The target is a bacterial YopX protein domain-containing protein.

Target sequence: MTKMFSYKKQDGTIVSIPQDILYDVSILDKPRIWVDFNTPFDDMYFLSRLDIIKDSEGNEIELKENMEVSVFDYDLDENDNPDHLLADGIAILNHTGISTHVKWLIKVLPNKKYGRFYWVSDTKK

Starting minibinder sequence: GPAIFEIDYKRGGEPVRQRVSKDSLEEFRELLAEFSGEDLLALAVFIKRFLRSSAAMDIVTNNELQSMSNEELAELLVEAVEESQ

The predicted pose of the binder on its target:
């Protein structure tokens, strides 16, 4: 049974999102690690408190310093269809002195083809 | 108080709209006890991405959310609503 989650935007518009499309990782171009792009430290984002994590297909990944990683966060296009936000970079240890409970960060680097941030729809042109 | 968000679902074949606010935390907790792990995770995604996450949601990594038990995730979601705004 599909549940609907609804909220009201600041302009008064009501957005209703089916639970199953919000959680849909099948549209990803490849397995990626889920991160939160809303909590930036310059070009870095929280990656993991643990050395071993799972990607979007459930594969275990052992993080190592300077390891190339690909990440995503759930997003919607202008019509409220899934179109996740993507980035690429390297895993680095958190030596920033900020939020030191998070051991691993991703330092976002530009993808040569797509740039720093791009959407799933950009990968399907 | 005003609703932060709403959940529409069916209970016994009948449509139900649960309004979620700080004033309805116990009702919300009881509803979440009926949710599957997939439902709970989807709601976490919804709250983090579209409701501008709470302090409780900000201190956990997304990887941690995926490994939480249903009970842990439900309690985090209740805390997120309690702390919202």
């Amino acid at each position: 049974m599909t549940k609907m989650f609804s909220y009201k935007k600041q302009d008064g518009t009501i957005v209703s999102i089916p639970q199953d499309i919000l959680y849909d990782v099948s549209i990803l171009d490849k397995p990626r690690i889920w991160v939160d792009f809303n909590t930036p430290f310059d070009d870095m984002y929280f990656l993991s408190r643990l050395d071993i994590i799972k990607d979007s297909e459930g594969n275990e990944i052992e993080l190592k310093e300077n390891m190339e990683v690909s990440v995503f966060d759930y997003d919607l296009d202008e019509n409220d269809n899934p179109d996740h936000l993507l980035a690429d970079g390297i895993a680095i240890l958190n030596h920033t002195g900020i939020s030191t409970h998070v051991k691993w960060l991703i330092k976002v680097l530009p993808n040569k083809k797509y740039g720093r941030f791009y959407w799933v729809s950009d990968t399907k042109k | 108080g005003p609703a932060i968000f709403e959940i529409d679902y069916k209970r016994g074949g009948e449509p139900v709209r649960q309004r979620v606010s700080k004033d309805s935390l116990e009702e919300f907790r009881e509803l979440l006890a009926e949710f599957s792990g997939e439902d709970l995770l989807a709601l976490a995604v919804f709250i983090k991405r579209f409701l501008r996450s709470s302090a409780a949601m900000d201190i956990v990594t997304n990887n941690e959310l995926q490994s939480m038990s249903n009970e842990e995730l439900a309690e985090l979601l209740v805390e997120a609503v309690e702390e919202s705004q």

All structures and effects on binding described here are a computational model's estimates, and none was measured.

## Mutant 1: E6→F + F35→E

Of the starting design and its E6→F + F35→E mutant, the better predicted binder was by far the starting design, which remained the incumbent, or best design so far. In the binder's first strand, E6 had made a backbone hydrogen bond with target S6, while loop residue F35 had rested against target K3. The mutant could not be placed reliably on the target, so its contacts were unknown and neither change could be blamed alone.

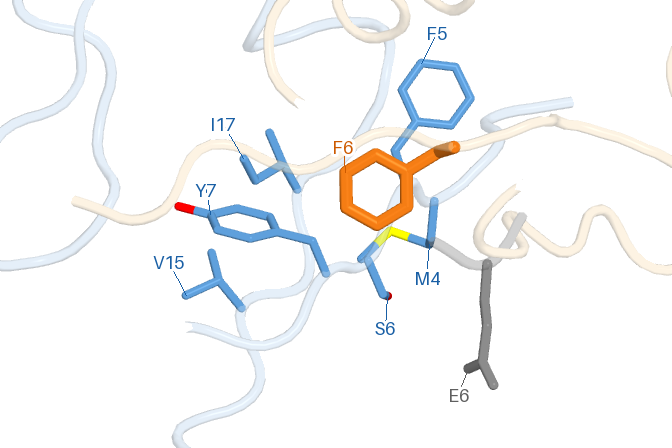
E6→F overlaid on the incumbent's pose near target F5, S6 and Y7, with the old side chain gray, the new one orange and target residues blue. The close-ups each come from a single predicted structure, whose polar contacts are dashed; the text goes by what most predictions agree on, which may be fewer bonds.

## Mutant 2: L51→H

The L51→H mutant looked like neither a better nor a worse binder in the prediction, and the incumbent stayed. Leucine in this binder loop had packed against target Y7, and histidine did the same. Either side chain can lie against an aromatic ring, which may explain the tolerance.

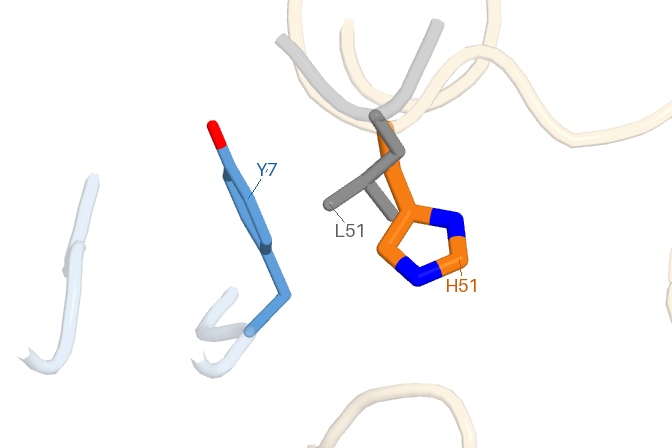
L51→H beside target Y7.

## Mutant 3: I7→L

Introduced into the incumbent, I7→L produced a predicted loss in binding. Binder I7, in the first strand, had leaned on target F5, but with leucine no dependable complex emerged. The two side chains are the same size, yet isoleucine branches closer to the backbone and favors strands, so shape may have mattered here as well as hydrophobicity.

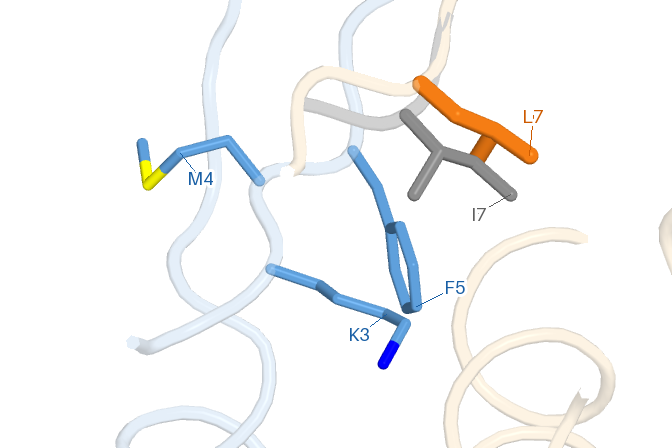
I7→L near target K3, M4 and F5.

## Mutant 4: N62→W + N63→W

According to the prediction, N62→W + N63→W made the binder worse at holding the target. In the binder's fourth helix, W62 kept the asparagine's contacts with target W34 and V35 and added D36. W63 left target I53 for S48, R49 and V102.

Meanwhile, binder T61 lost its contact with target V102, and binder I59 lost its hydrogen bond to target H101. The large rings may have gained contacts by displacing their neighbors.

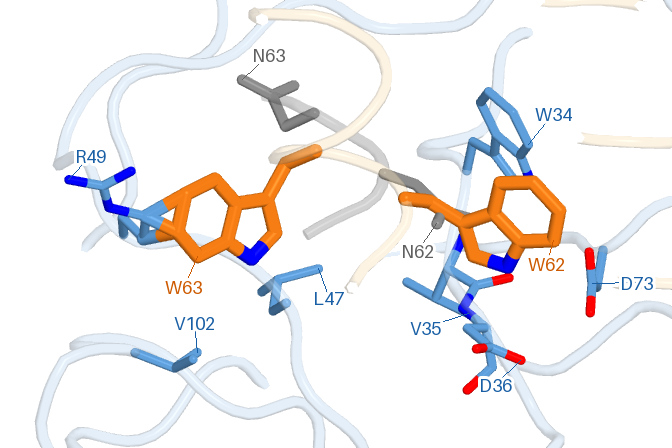
N62→W + N63→W among target W34, V35, D36, R49 and V102.

## Mutant 5: E38→Y

E38→Y seemed to hurt binding in the model. E38, in the binder's second helix, had only grazed target Q19 and Y23, and the tyrosine mutant had no trustworthy bound structure. Such faint contacts did not explain the loss.

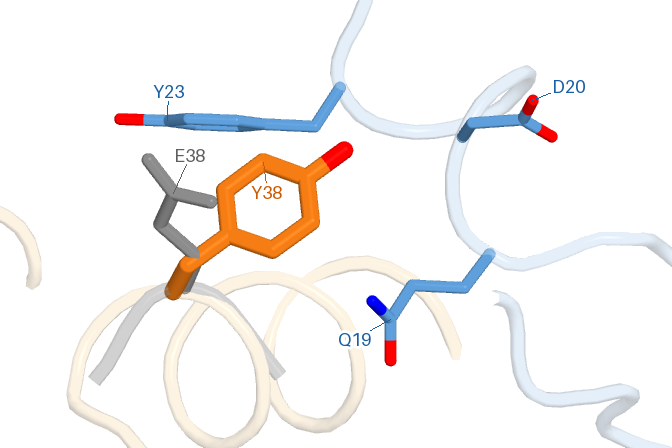
E38→Y near target Q19, D20 and Y23.

## Mutant 6: N63→K

Between the incumbent and the N63→K mutant, the incumbent was predicted to bind far better. N63 in the binder's fourth helix had sat against target I53, whereas the lysine's position could not be established. A longer, positively charged side chain may have suited that spot less well than a compact, neutral amide.

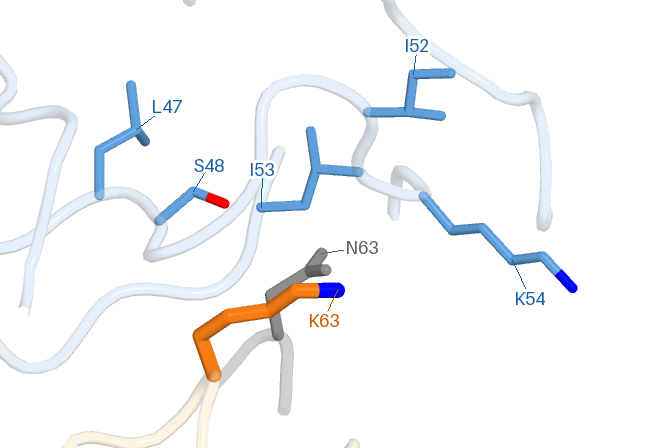
N63→K near target S48, I53 and K54.

## Mutant 7: A42→L + L43→F

As modelled, the A42→L + L43→F mutant looked like a much worse binder than the incumbent. In the binder's second helix, A42 had fitted against target Q19 and Y23, and L43 against target F5. Both changes added bulk and may have crowded a close fit, although there was no convincing complex in which to check this.

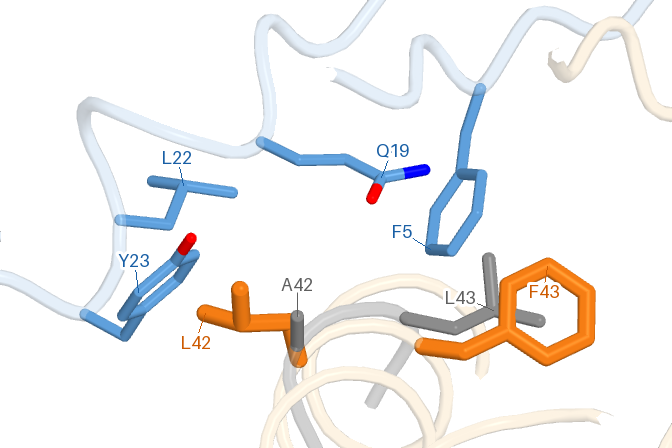
A42→L + L43→F facing target F5, Q19, L22 and Y23.

## Mutant 8: D8→I + V45→M + K48→Y + N63→F

Made together, D8→I + V45→M + K48→Y + N63→F produced a large loss in computed binding. Binder D8 had paired through its backbone with target M4, V45 had touched target L22, W34 and Y74, and N63 had met target I53. Tyrosine could not have preserved the salt bridge from binder K48 to target D36, but the mutant's placement was uncertain, and any of the changes could have contributed.

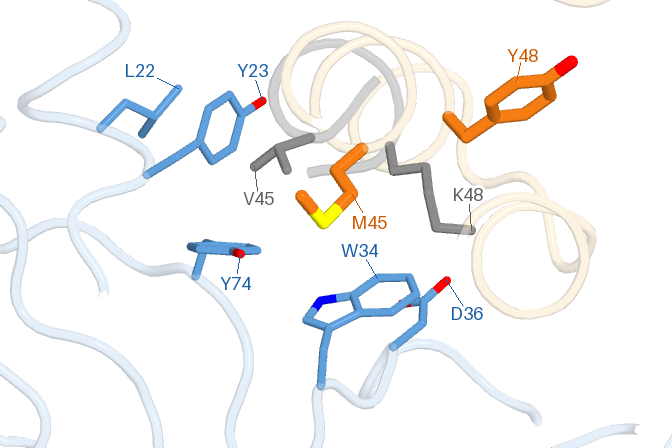
V45→M + K48→Y near target L22, W34, D36 and Y74.

## Mutant 9: E38→K + V45→G + S67→E + S84→A

By the model's estimate, E38→K + V45→G + S67→E + S84→A weakened the binder's hold. Binder position 38 stayed at the margin of the interface, and positions 67 and 84 had no lasting contact before or after.

The clearest difference was in the second helix, where V45 had packed against target L22, W34 and Y74 and glycine merely brushed Y23 and W34. Glycine leaves hydrophobic space unfilled and tends to destabilize helices, making it a plausible cause, though it was not tested alone.

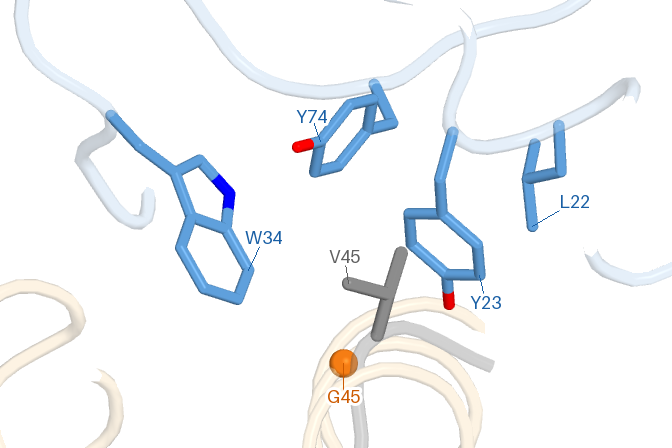
V45→G opposite target L22, Y23, W34 and Y74.

## Mutant 10: V45→I

V45→I seemed to help predicted binding, and this mutant became the incumbent. Isoleucine stayed against target W34 and Y74, although the valine's contact with target L22 was no longer seen. It keeps valine's branching and adds a carbon, so it may have fitted the aromatic surface more snugly without reaching any new partner.

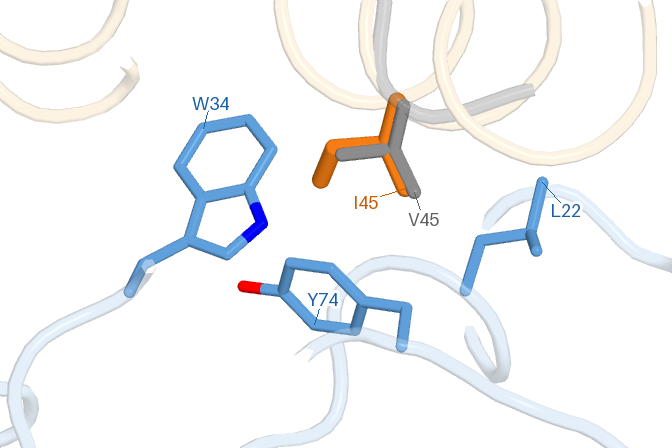
V45→I opposite target L22, W34 and Y74.

## Mutant 11: L41→I + L43→R + F46→M + N63→H

Of the new incumbent and its L41→I + L43→R + F46→M + N63→H mutant, the incumbent was expected to bind much better. Binder L41 had touched target Y23 and W34, L43 had touched target F5, and F46 had nestled among target F5, S6, Y7, I17 and L22. Binder N63 had hydrogen-bonded to the backbone of target K54.

No reliable arrangement was found for the mutant. Putting a charge into a hydrophobic patch and removing a well-surrounded ring were both plausible costs, but their effects could not be separated.

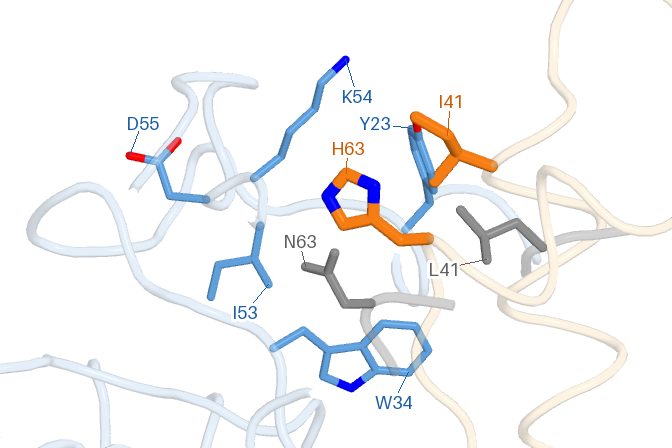
L41→I + N63→H overlaid on the incumbent's pose near target Y23, W34, I53 and K54.

## Mutant 12: D8→H

The D8→H mutant looked like a worse binder than the incumbent in the calculation. Histidine preserved the backbone hydrogen bond between the binder's first strand and target M4, and also packed against that residue. The contacts did not account for the decline, a reminder that touching more of the target need not help.

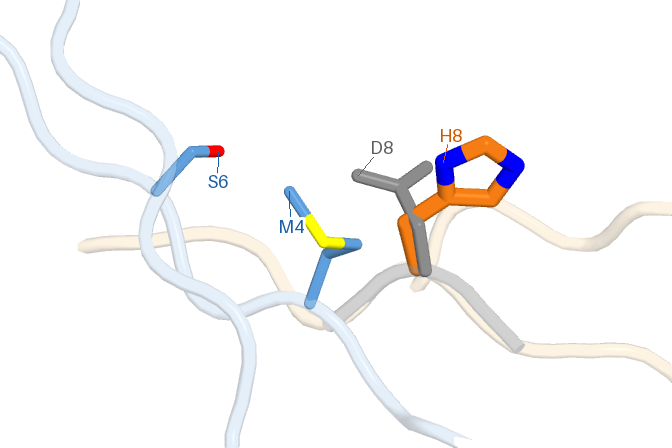
D8→H beside target M4 and S6.

## Mutant 13: D39→E + F50→M

Added to the incumbent, D39→E + F50→M produced a predicted gain in binding, and both second-helix changes were carried forward. E39 kept the salt bridge to target K3 and packed against target Q19, where aspartate had made a hydrogen bond. M50 retained target Y7 but gave up the phenylalanine's contacts with I17, L22 and L76.

Elsewhere, binder F35 reached target F5, and binder R49 reached target L76. Glutamate's extra length may have eased the pairing with the lysine, but neither change was isolated here.

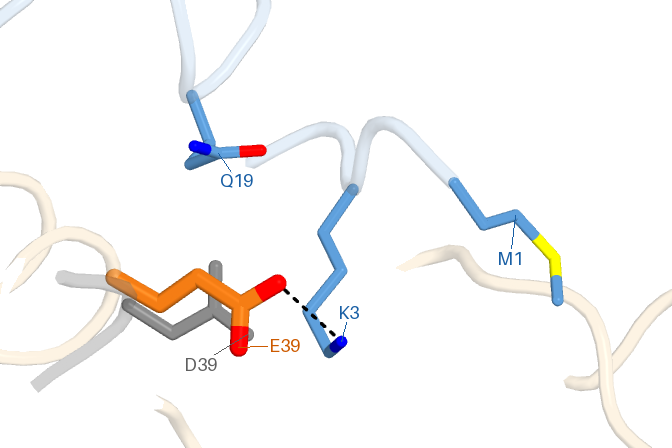
D39→E near target M1, K3 and Q19.

## Mutant 14: A42→S

According to the prediction, A42→S left the binder less able to hold the target. Serine maintained the alanine's packing against target Q19 and added hydrogen bonds to its backbone and side chain, so the contacts offered no clear reason for the loss. A hydroxyl must shed water to enter an interface, and in this setting the new bonds may not have repaid that cost.

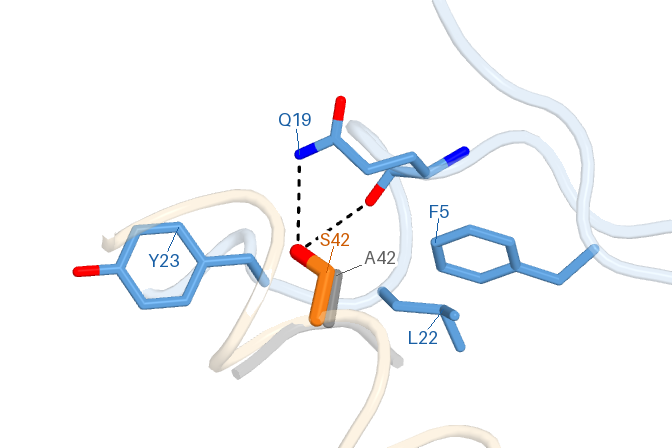
A42→S near target F5, Q19, L22 and Y23.

## Mutant 15: L43→M + F46→L + K48→R + D58→N

L43→M + F46→L + K48→R + D58→N seemed to hurt modelled binding badly and left the bound structure in doubt. The first two changes altered the binder's hydrophobic cover over target F5. The others lay near target D36, which had formed a salt bridge with binder K48 and sat close to the like charge of D58 in the binder's third helix. Each change was fairly conservative, and which of them did the damage was unresolved.

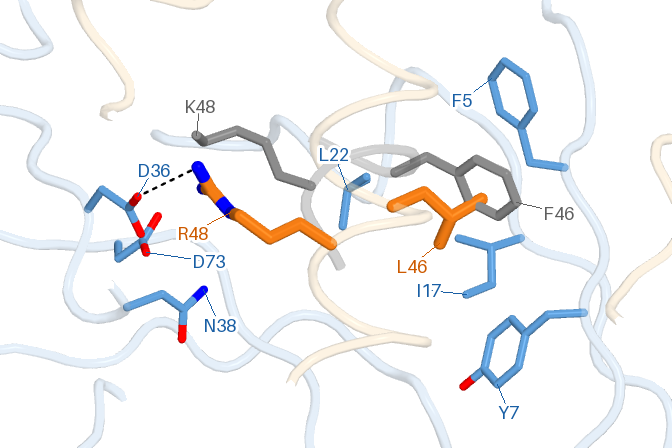
F46→L + K48→R near target F5, Y7, I17, L22 and D36.

## Mutant 16: F46→I

Between the incumbent and the F46→I mutant, the prediction favored the incumbent by a wide margin. This change isolated the binder ring that had lain among target F5, S6, Y7, I17 and L22, and without it the model could not dock the binder confidently. Isoleucine is also hydrophobic, so the site probably needed phenylalanine's reach and flat face. That would fit the earlier mutants containing methionine or leucine here.

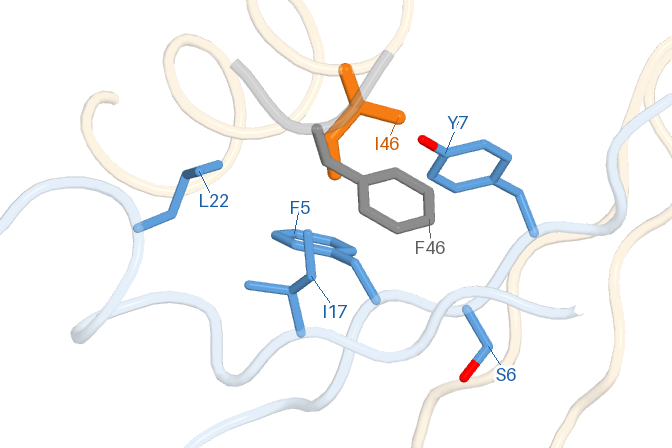
F46→I among target F5, S6, Y7, I17 and L22.

## Mutant 17: A42→S + R49→L + M50→F + T61→V

The A42→S + R49→L + M50→F + T61→V mutant looked like a better binder in the prediction and became the incumbent. S42 again hydrogen-bonded to target Q19 and now also touched target L22. L49 gave up the arginine's salt bridge with target D75 but stayed against L76. The restored F50 extended from target Y7 to V15 and L76. In a binder loop, V61 traded target L47 and S48 for the target's F46 while keeping V102.

More continuous hydrophobic packing may have outweighed the lost charge pair. Serine had been unfavorable alone, so it either fitted better in this company or was offset by the other changes.

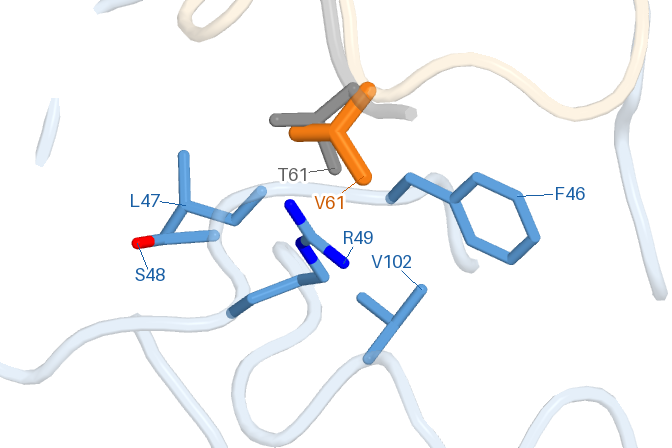
T61→V near target F46, L47, S48 and V102.

## Mutant 18: F50→M

Introduced into this incumbent, F50→M produced a loss in predicted binding, so phenylalanine stayed. Methionine still touched target Y7 and V15 but no longer reached L76, suggesting that the ring spanned the patch better. The same change had been part of the gain in mutant 13. Either D39→E had driven that gain, or the preference at binder position 50 depended on its neighbors.

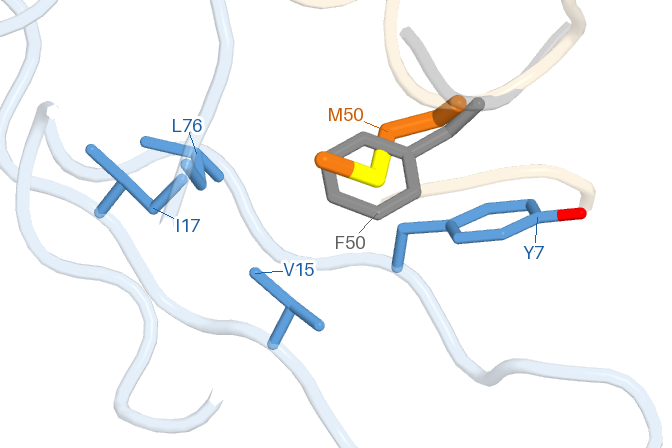
F50→M near target Y7, V15, I17 and L76.

## Mutant 19: S67→E

According to the model, S67→E made the binder no better or worse at holding the target, and it was not kept. S67 in the binder's fourth helix had made no consistent contact, and glutamate only skimmed target K54. Opposite charges that meet so loosely probably contribute little.

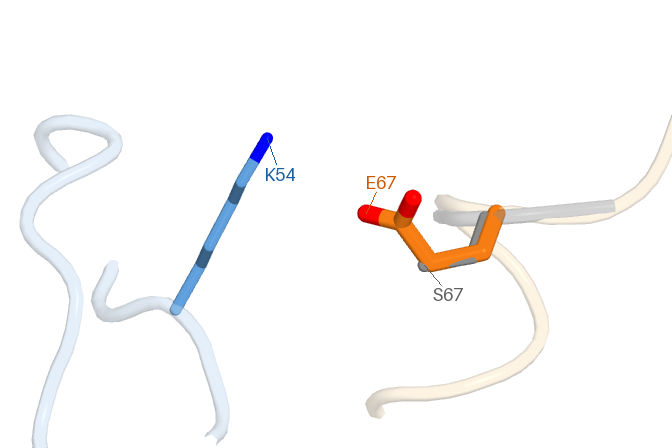
S67→E near target K54.

## The resulting design

The best design overall was mutant 17, which had a confidently modelled interface and was predicted to bind far better than the start. It carried D39→E + A42→S + V45→I + R49→L + T61→V, with position 50 back at its original phenylalanine.

Final sequence: GPAIFEIDYKRGGEPVRQRVSKDSLEEFRELLAEFSGEELLSLAIFIKLFLRSSAAMDIVVNNELQSMSNEELAELLVEAVEESQ

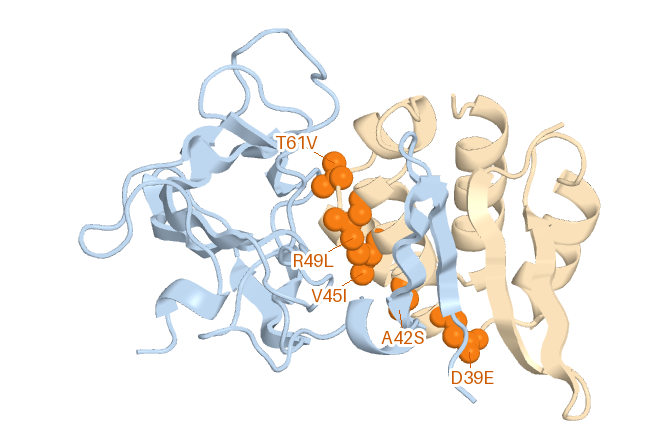
The final complex, with the target pale blue, the binder pale orange and side chains that differ from the start as orange spheres.

The predictions favored a binder whose second helix presented closely fitted hydrophobic side chains. They preferred phenylalanine at 46 for the site around target F5, Y7, I17 and L22, and isoleucine at 45 against target W34 and Y74. In the final setting they also preferred phenylalanine at 50, across target Y7, V15 and L76. Binder L43, L49 and loop residue V61 extended this packing, though none was tested alone.

Around that core, the favored design paired its first strand with the backbone of target M4 and S6 and kept I7 against target F5. It offered an acid at 39 to target K3, a lysine at 48 to target D36 and a small residue at 42 to target Q19. Asparagines at 62 and 63 hydrogen-bonded to the target backbone at V35 and K54.

The predictions argued against removing the binder's ring at 46, enlarging N63, or introducing leucine at 7, histidine at 8 or tyrosine at 38. On the weaker evidence of combined changes, they also discouraged bulk at 42 and 43, charge at 43 and glycine at 45. Overall, they seemed to reward side chains shaped to their sites more than added size or added contacts.